Designing a minibinder against the signal recognition particle-docking protein FtsY

FtsY target sequence: MKSLLETLQEALVSEKKDEITDEKSFREYARSLFEEAFGDDLDEDEMKEIVDGLIAKQKEDDLDWGEVVGMLQQSMGPK

Starting binder sequence: SIKYKKEYKKLQKMLKELQESKSLMLWIELIISILRNRKFFKRIAKNGSKEEAEEAKEMIKKLDELLKEADKVFH

Computed backbone of the complex, before any changes:
């Protein structure tokens, strides 16, 4: 049985996915995901290189930002 | 340590597949897996016995090298 908290959390995650429509918003969202998951283990330069690679691929393949966000969430999701 | 060698070989295989396919999903999965393993070994390096910490530091070094190679695929 799904709790009210789980339902609200799912709605918030879905809402944030819909808000990511450009490179700047993606950088901010991806940074928050990496910081939450890895904290001090991932330094600034490493995080920038990873996010830059995601953005470069999005631009090369003309991917929807929602698709890239979905891949990140799927990979970093349930621990 | 045999378990750790098996996991590292799995990551190397993923890198080879990534270099051929250029799949974004595989790249993300590989990067995240490397970082999770590195975090795990950093905790062992800090909290483990002398022998465990030395082994963990060697694994961190290997994982850092693998991360650099994975990162280059899209750069």
């Amino acid at each position: 049985m799904k709790s009210l908290l789980e339902t609200l959390q799912e709605a918030l995650v879905s809402e944030k996915k819909d808000e990511i429509t450009d490179e700047k918003s993606f950088r901010e969202y991806a940074r928050s995901l990496f910081e939450e998951a890895f904290g001090d283990d991932l330094d600034e330069d490493e995080m920038k290189e990873i996010v830059d690679g995601l953005i470069a691929k999005q631009k090369e393949d003309d991917l929807d930002w929602g698709e890239v966000v979905g891949m990140l969430q799927q990979s970093m999701g349930p621990k | 340590s045999i378990k750790y060698k098996k996991e590292y070989k799995k990551l190397q295989k993923m890198l080879k597949e990534l270099q051929e396919s250029k799949s974004l999903m595989l790249w993300i999965e590989l990067i995240i897996s490397i970082l999770r393993n590195r975090k795990f070994f950093k905790r062992i390096a800090k909290n483990g016995s002398k022998e465990e910490a030395e082994e963990a530091k060697e694994m961190i070094k290997k994982l850092d090298e693998l991360l650099k190679e994975a990162d280059k695929v899209f750069h």

All structures and effects on binding described here are computed, not measured.

1. What does R38Y/D71N do to the starting binder? In helix 2, binder R38 forms a salt bridge with target E46 and a hydrogen bond to the backbone of target D41, while D71 in helix 3 lies near the like-charged target E49. The variant ranks far worse, so the starting sequence remains the working design. No reliable binding pose emerges. Losing the arginine's bonds may outweigh any relief from charge repulsion, though the substitutions are not tested separately.

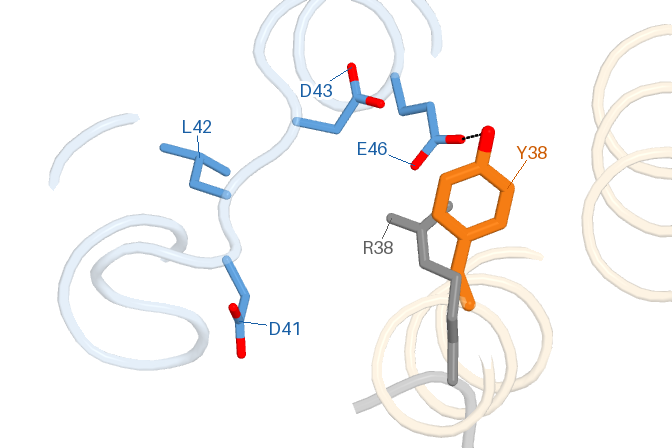
R38Y beside target D41 and E46, with the old side chain gray, the new one orange and target residues blue. Each close-up shows one of several predicted models, with close polar atoms joined by dashes; a bond that most other predictions lack is treated as absent in the text.

2. How does L35Y/R38H fare? Binder L35, in helix 2, rests against target F34, F38 and L42, and binder R38 holds target D41 and E46. Predicted affinity is much lower, and the pair is dropped. The binder cannot be placed with confidence. Tyrosine may be too large for the leucine's hydrophobic site, and histidine lacks arginine's reach and dependable charge.

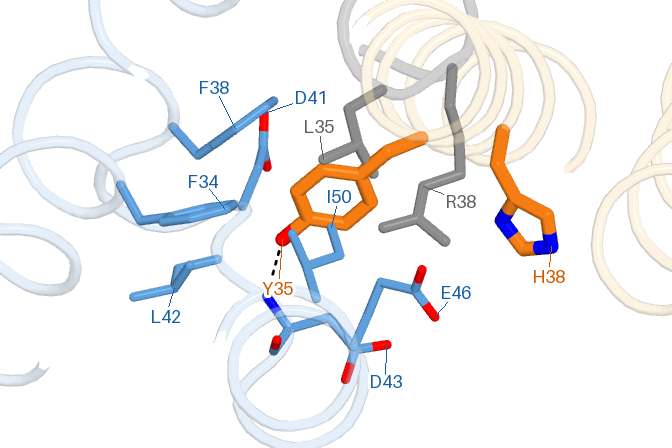
L35Y/R38H among target F34, F38, D41, L42 and E46.

3. What follows from M25R/R38M? Binder M25, in helix 2, lies against target M71 and Q74, while R38 supplies the salt bridge to target E46. The calculation strongly disfavors the variant, and it is set aside. Binder R25 still meets target M71 and hydrogen-bonds to Q74, but M38 finds no lasting partner, and binder L35 loses target F34 and L42. The missing charge at position 38 is the likelier cause.

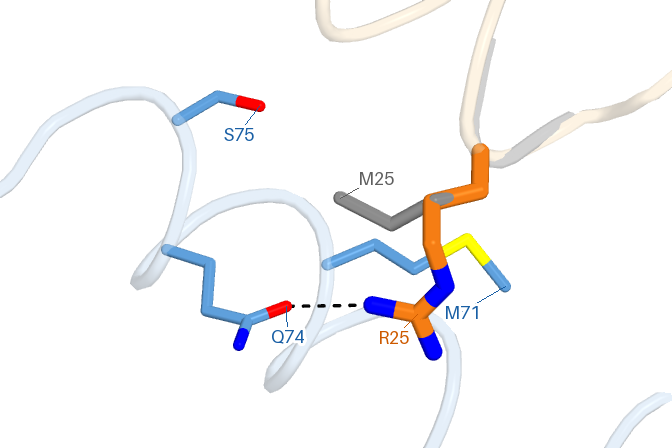
M25R with target M71, Q74 and S75.

4. Does L24Q/K42S change the ranking? In helix 2, binder L24 contacts target K57 and M71, and K42 grips target D41 through a salt bridge and a backbone hydrogen bond. The variant ranks worse and is not kept. In a shifted pose, binder Q24 hydrogen-bonds to the backbone of target G53 and keeps K57 but not M71, while S42 makes no stable contact. Lost hydrophobic packing and the lost charge pair could both contribute.

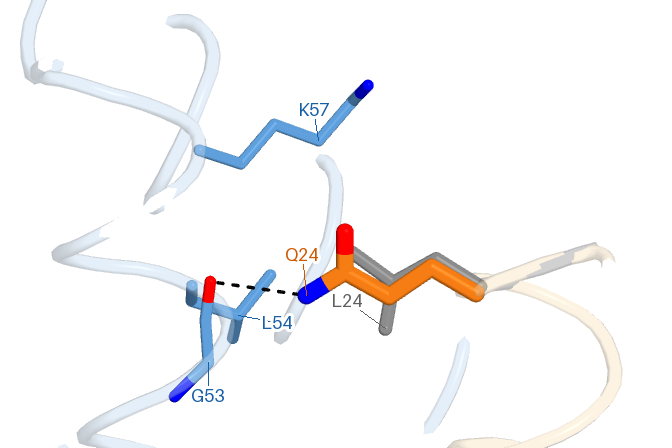
L24Q near target G53, L54 and K57, with the old binder laid onto the variant's pose.

5. What happens with L24I/R38P? This replaces the leucine lying on target K57 and M71 and the arginine bonded to target D41 and E46. Predicted binding is greatly reduced, so the working design stands. The model gives no trustworthy complex. Proline cannot make the arginine's bonds and probably distorts helix 2, which leaves the isoleucine's own effect unknown.

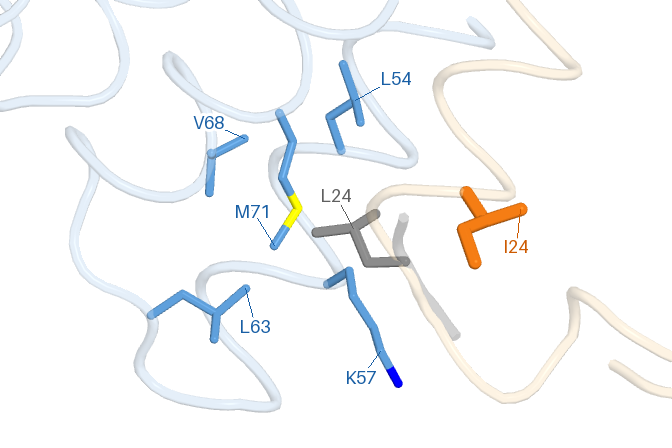
L24I laid onto the earlier design's pose, near target L54, K57, V68 and M71.

6. How does the calculation treat K42M/H75F? Binder K42 pairs with target D41, and H75, in the binder's terminal loop, touches target E49 and G53 and hydrogen-bonds to their backbones. The variant is strongly disfavored and is discarded. Its placement on the target is uncertain. Both new side chains are nonpolar, so a plausible cost is the loss of polar bonds at two separate sites.

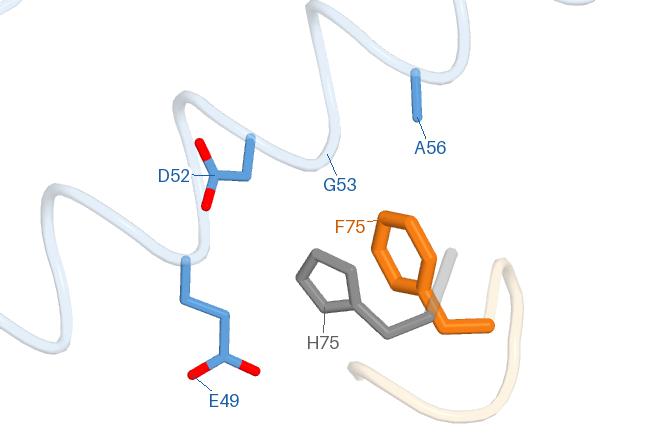
H75F beside target E49, D52, G53 and A56.

7. Where does L24F/L35H rank? Binder L24 covers target K57 and M71, and binder L35 covers target F34, F38 and L42. It ranks far worse, and both leucines stay. The pose moves, with binder F24 on target G53, L54 and K57, and binder H35 on target F38, D43 and E46. Leaving target M71, F34 and L42 suggests a poorer hydrophobic fit at both positions.

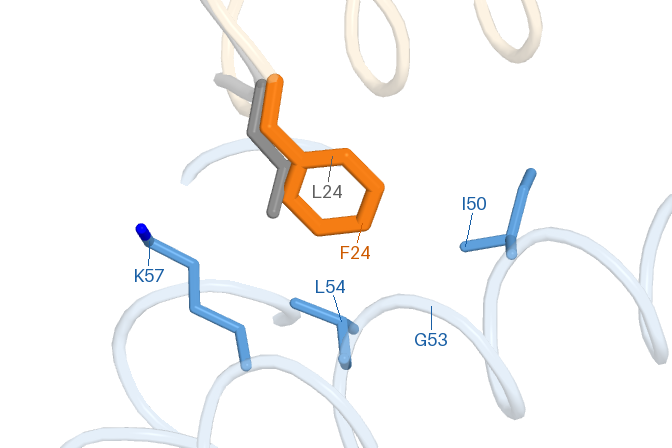
L24F near target G53, L54 and K57, with the old binder superimposed on the variant's pose.

8. What is the effect of W27Y/L35F? Binder W27, in helix 2, lies across target I50, G53 and L54, while L35 meets target F34, F38 and L42. Predicted affinity is far lower, and the pair is not adopted. Binder Y27 keeps only target L54, and F35 contacts target F38, D43, E46 and I50. The phenylalanine may not fit where leucine does, although reduced packing at position 27 could also matter.

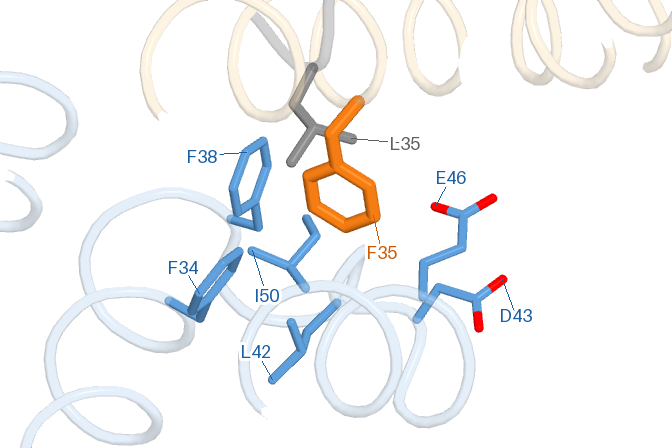
L35F among target F34, F38, L42, E46 and I50.

9. What comes of R36Q/K42V? Binder R36, in helix 2, leans on target F38 and hydrogen-bonds to the backbone of target S75, and K42 pairs with target D41. Predicted binding is reduced, leaving the working design as it is. The pose shifts, with binder Q36 retaining only target F38 and V42 just grazing target D41. Removing two positive charges facing an acidic target is a reasonable explanation.

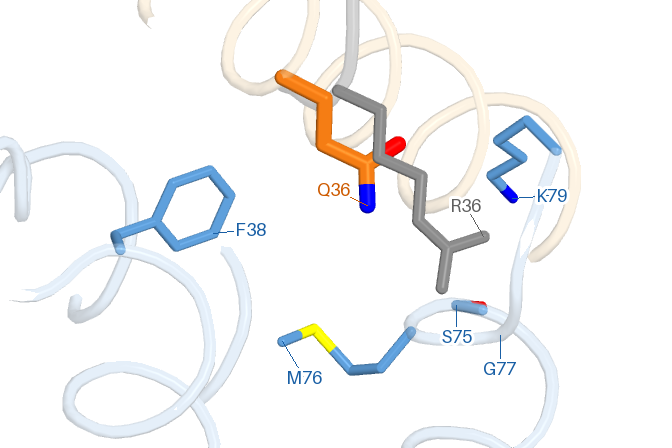
R36Q with target F38, S75, M76 and K79.

10. How does K42R/H75N compare? Binder K42 bonds to both the side chain and backbone of target D41, and H75 bonds to the backbones of target E49 and G53. The variant ranks better and becomes the working design. Binder R42 preserves both bonds to target D41, while N75 only brushes target E49, D52 and G53. Arginine's broad charged group may suit the aspartate, but the contacts do not clearly explain the gain, and neither substitution can be credited alone.

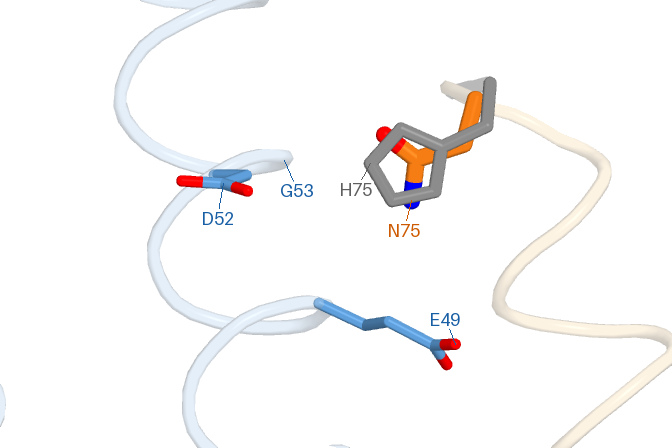
H75N beside target E49, D52 and G53.

11. What does L24I/R38N do on this background? Binder L24 now touches target V68 as well as K57 and M71, and R38 still holds target D41 and E46. Predicted affinity is much lower, so neither substitution is carried forward. No dependable pose is found. Asparagine can form hydrogen bonds but is short and neutral, which fits a need for reach and charge at position 38. The isoleucine may add its own cost.

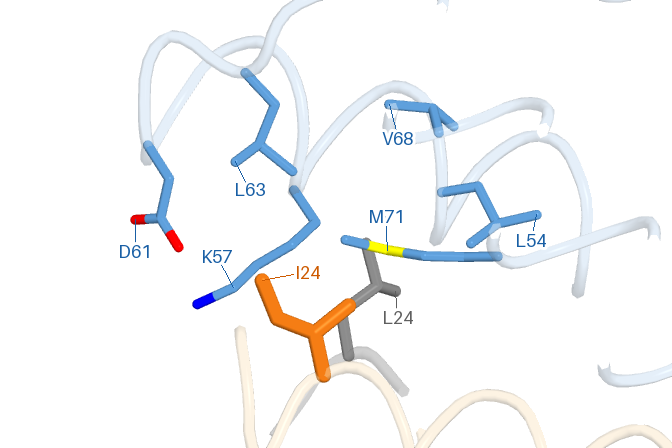
L24I among target L54, K57, V68 and M71.

12. Does R36Y/F74Y alter predicted binding? Binder R36 rests on target F38, and F74, in the terminal loop, rests on target K57. Predicted binding is reduced, and the variant is dropped. Both tyrosines keep those partners, and binder Y74 adds target G53, so the contacts do not account for the decline. Losing the positive charge at position 36 is one possibility.

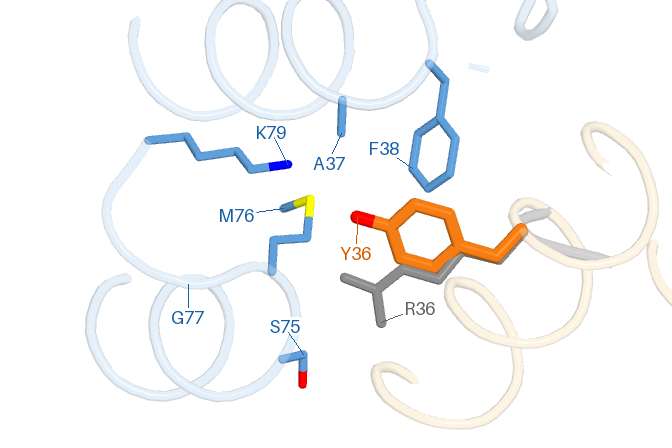
R36Y near target F38, S75, M76 and K79.

13. How does L24V/L35I turn out? Binder L24 sits against target K57, V68 and M71, and L35 against target F34, F38 and L42. The calculation strongly disfavors it, and the leucines are retained. The complex cannot be modelled with confidence. Valine and isoleucine are hydrophobic too, but they branch next to the backbone and favor helices less, so shape probably matters at one or both sites.

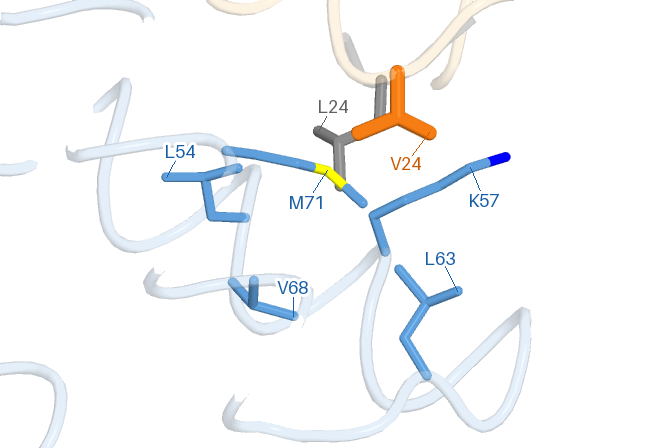
L24V with target L54, K57, V68 and M71.

14. What results from M25R/D71T? Binder M25 contacts target M71 and Q74, and binder D71 puts a negative charge near target E49. Predicted affinity is higher, and both substitutions join the working design. Binder R25 keeps target M71 and hydrogen-bonds to Q74, while T71 lightly touches target E49 and I50. Binder R36 also gains a bond to the backbone of target M76, and binder L67 meets target E46. Reduced repulsion and the new hydrogen bonds may both help. Since M25R also appears in variant 3, R38M looks more clearly like the liability there.

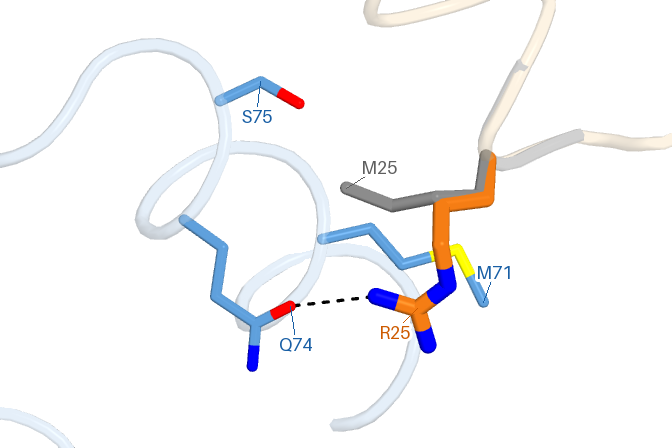
M25R beside target M71, Q74 and S75.

15. Where does L35E/T71W fall? Binder L35 nestles among target F34, F38 and L42, and T71 skims target E49 and I50. The variant ranks far worse and is set aside. Binder W71 spreads over target E49, I50 and G53, but E35 loses target F34 and L42 and sits close to the like-charged target E46. An acid in this hydrophobic site probably costs more than the tryptophan's added packing can repay.

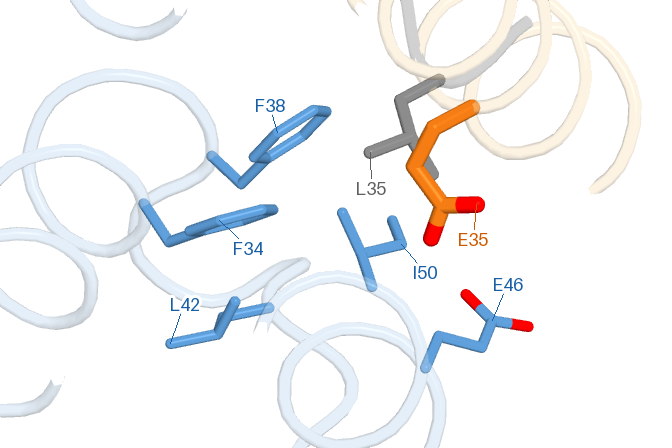
L35E among target F34, F38, L42 and E46.

16. What does the calculation make of E20R/W27Y? Binder E20, in helix 1, has no persistent contact with the target, while W27 lies on target I50, G53 and L54. The variant is favored and becomes the working design. Binder Y27 hydrogen-bonds to the backbone of target I50 and stays against G53 and L54. Binder L24 gains target L54 and T71 settles onto target E49 and I50, although R25 loses target M71 and R36 its bond to target M76. Binder R20 makes no stable contact, but may attract the acidic target from a distance. Either substitution could drive the gain, and tyrosine's acceptance here points toward L35F as the main problem in variant 8.

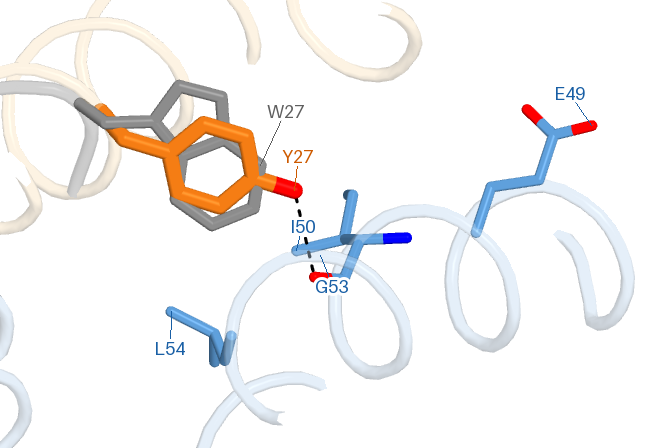
W27Y with target E49, I50, G53 and L54.

The best design overall is variant 16, which carries E20R/M25R/W27Y/K42R/D71T/H75N. It ranks far better than the starting binder, and its interface is predicted with confidence.

Final binder sequence: SIKYKKEYKKLQKMLKELQRSKSLRLYIELIISILRNRKFFRRIAKNGSKEEAEEAKEMIKKLDELLKEATKVFN

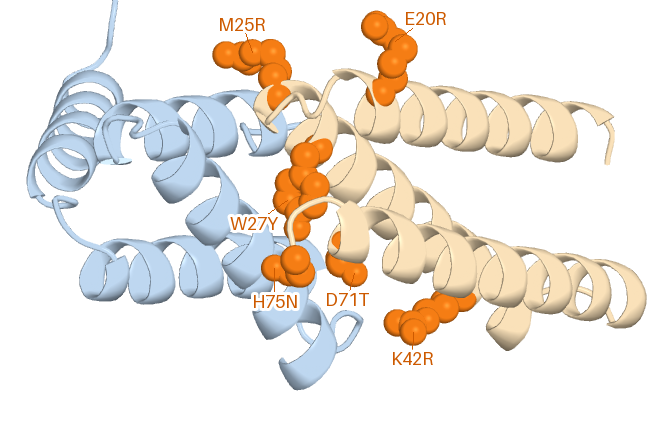
The whole final complex, with the target pale blue, the binder pale orange and side chains that differ from the start as orange spheres.

The predictions favor a binder whose helix 2 presents a closely fitted hydrophobic face. Binder L24 meets target L54, K57, V68 and M71, and binder L35 meets target F34, F38 and L42. Between them, binder I28, I31 and I32 add packing, though they are never varied. At position 27, tyrosine offers both an aromatic surface and a hydrogen bond.

Beside that face, the predictions favor long, positive side chains: binder R38 for target D41 and E46, and arginine or lysine at position 42 for target D41. Binder R36 also appears worth keeping. The better-ranked designs add R25 toward target Q74, a neutral T71 beside target E49, N75 at the terminus and R20 outside the interface, though each arrives with a second substitution, so its own share is uncertain.

The calculations argue against removing the positive charge at binder positions 36, 38 or 42, and against exchanging L24 or L35 for aromatic, polar or beta-branched residues. An acid at position 35, next to target E46, is also best avoided.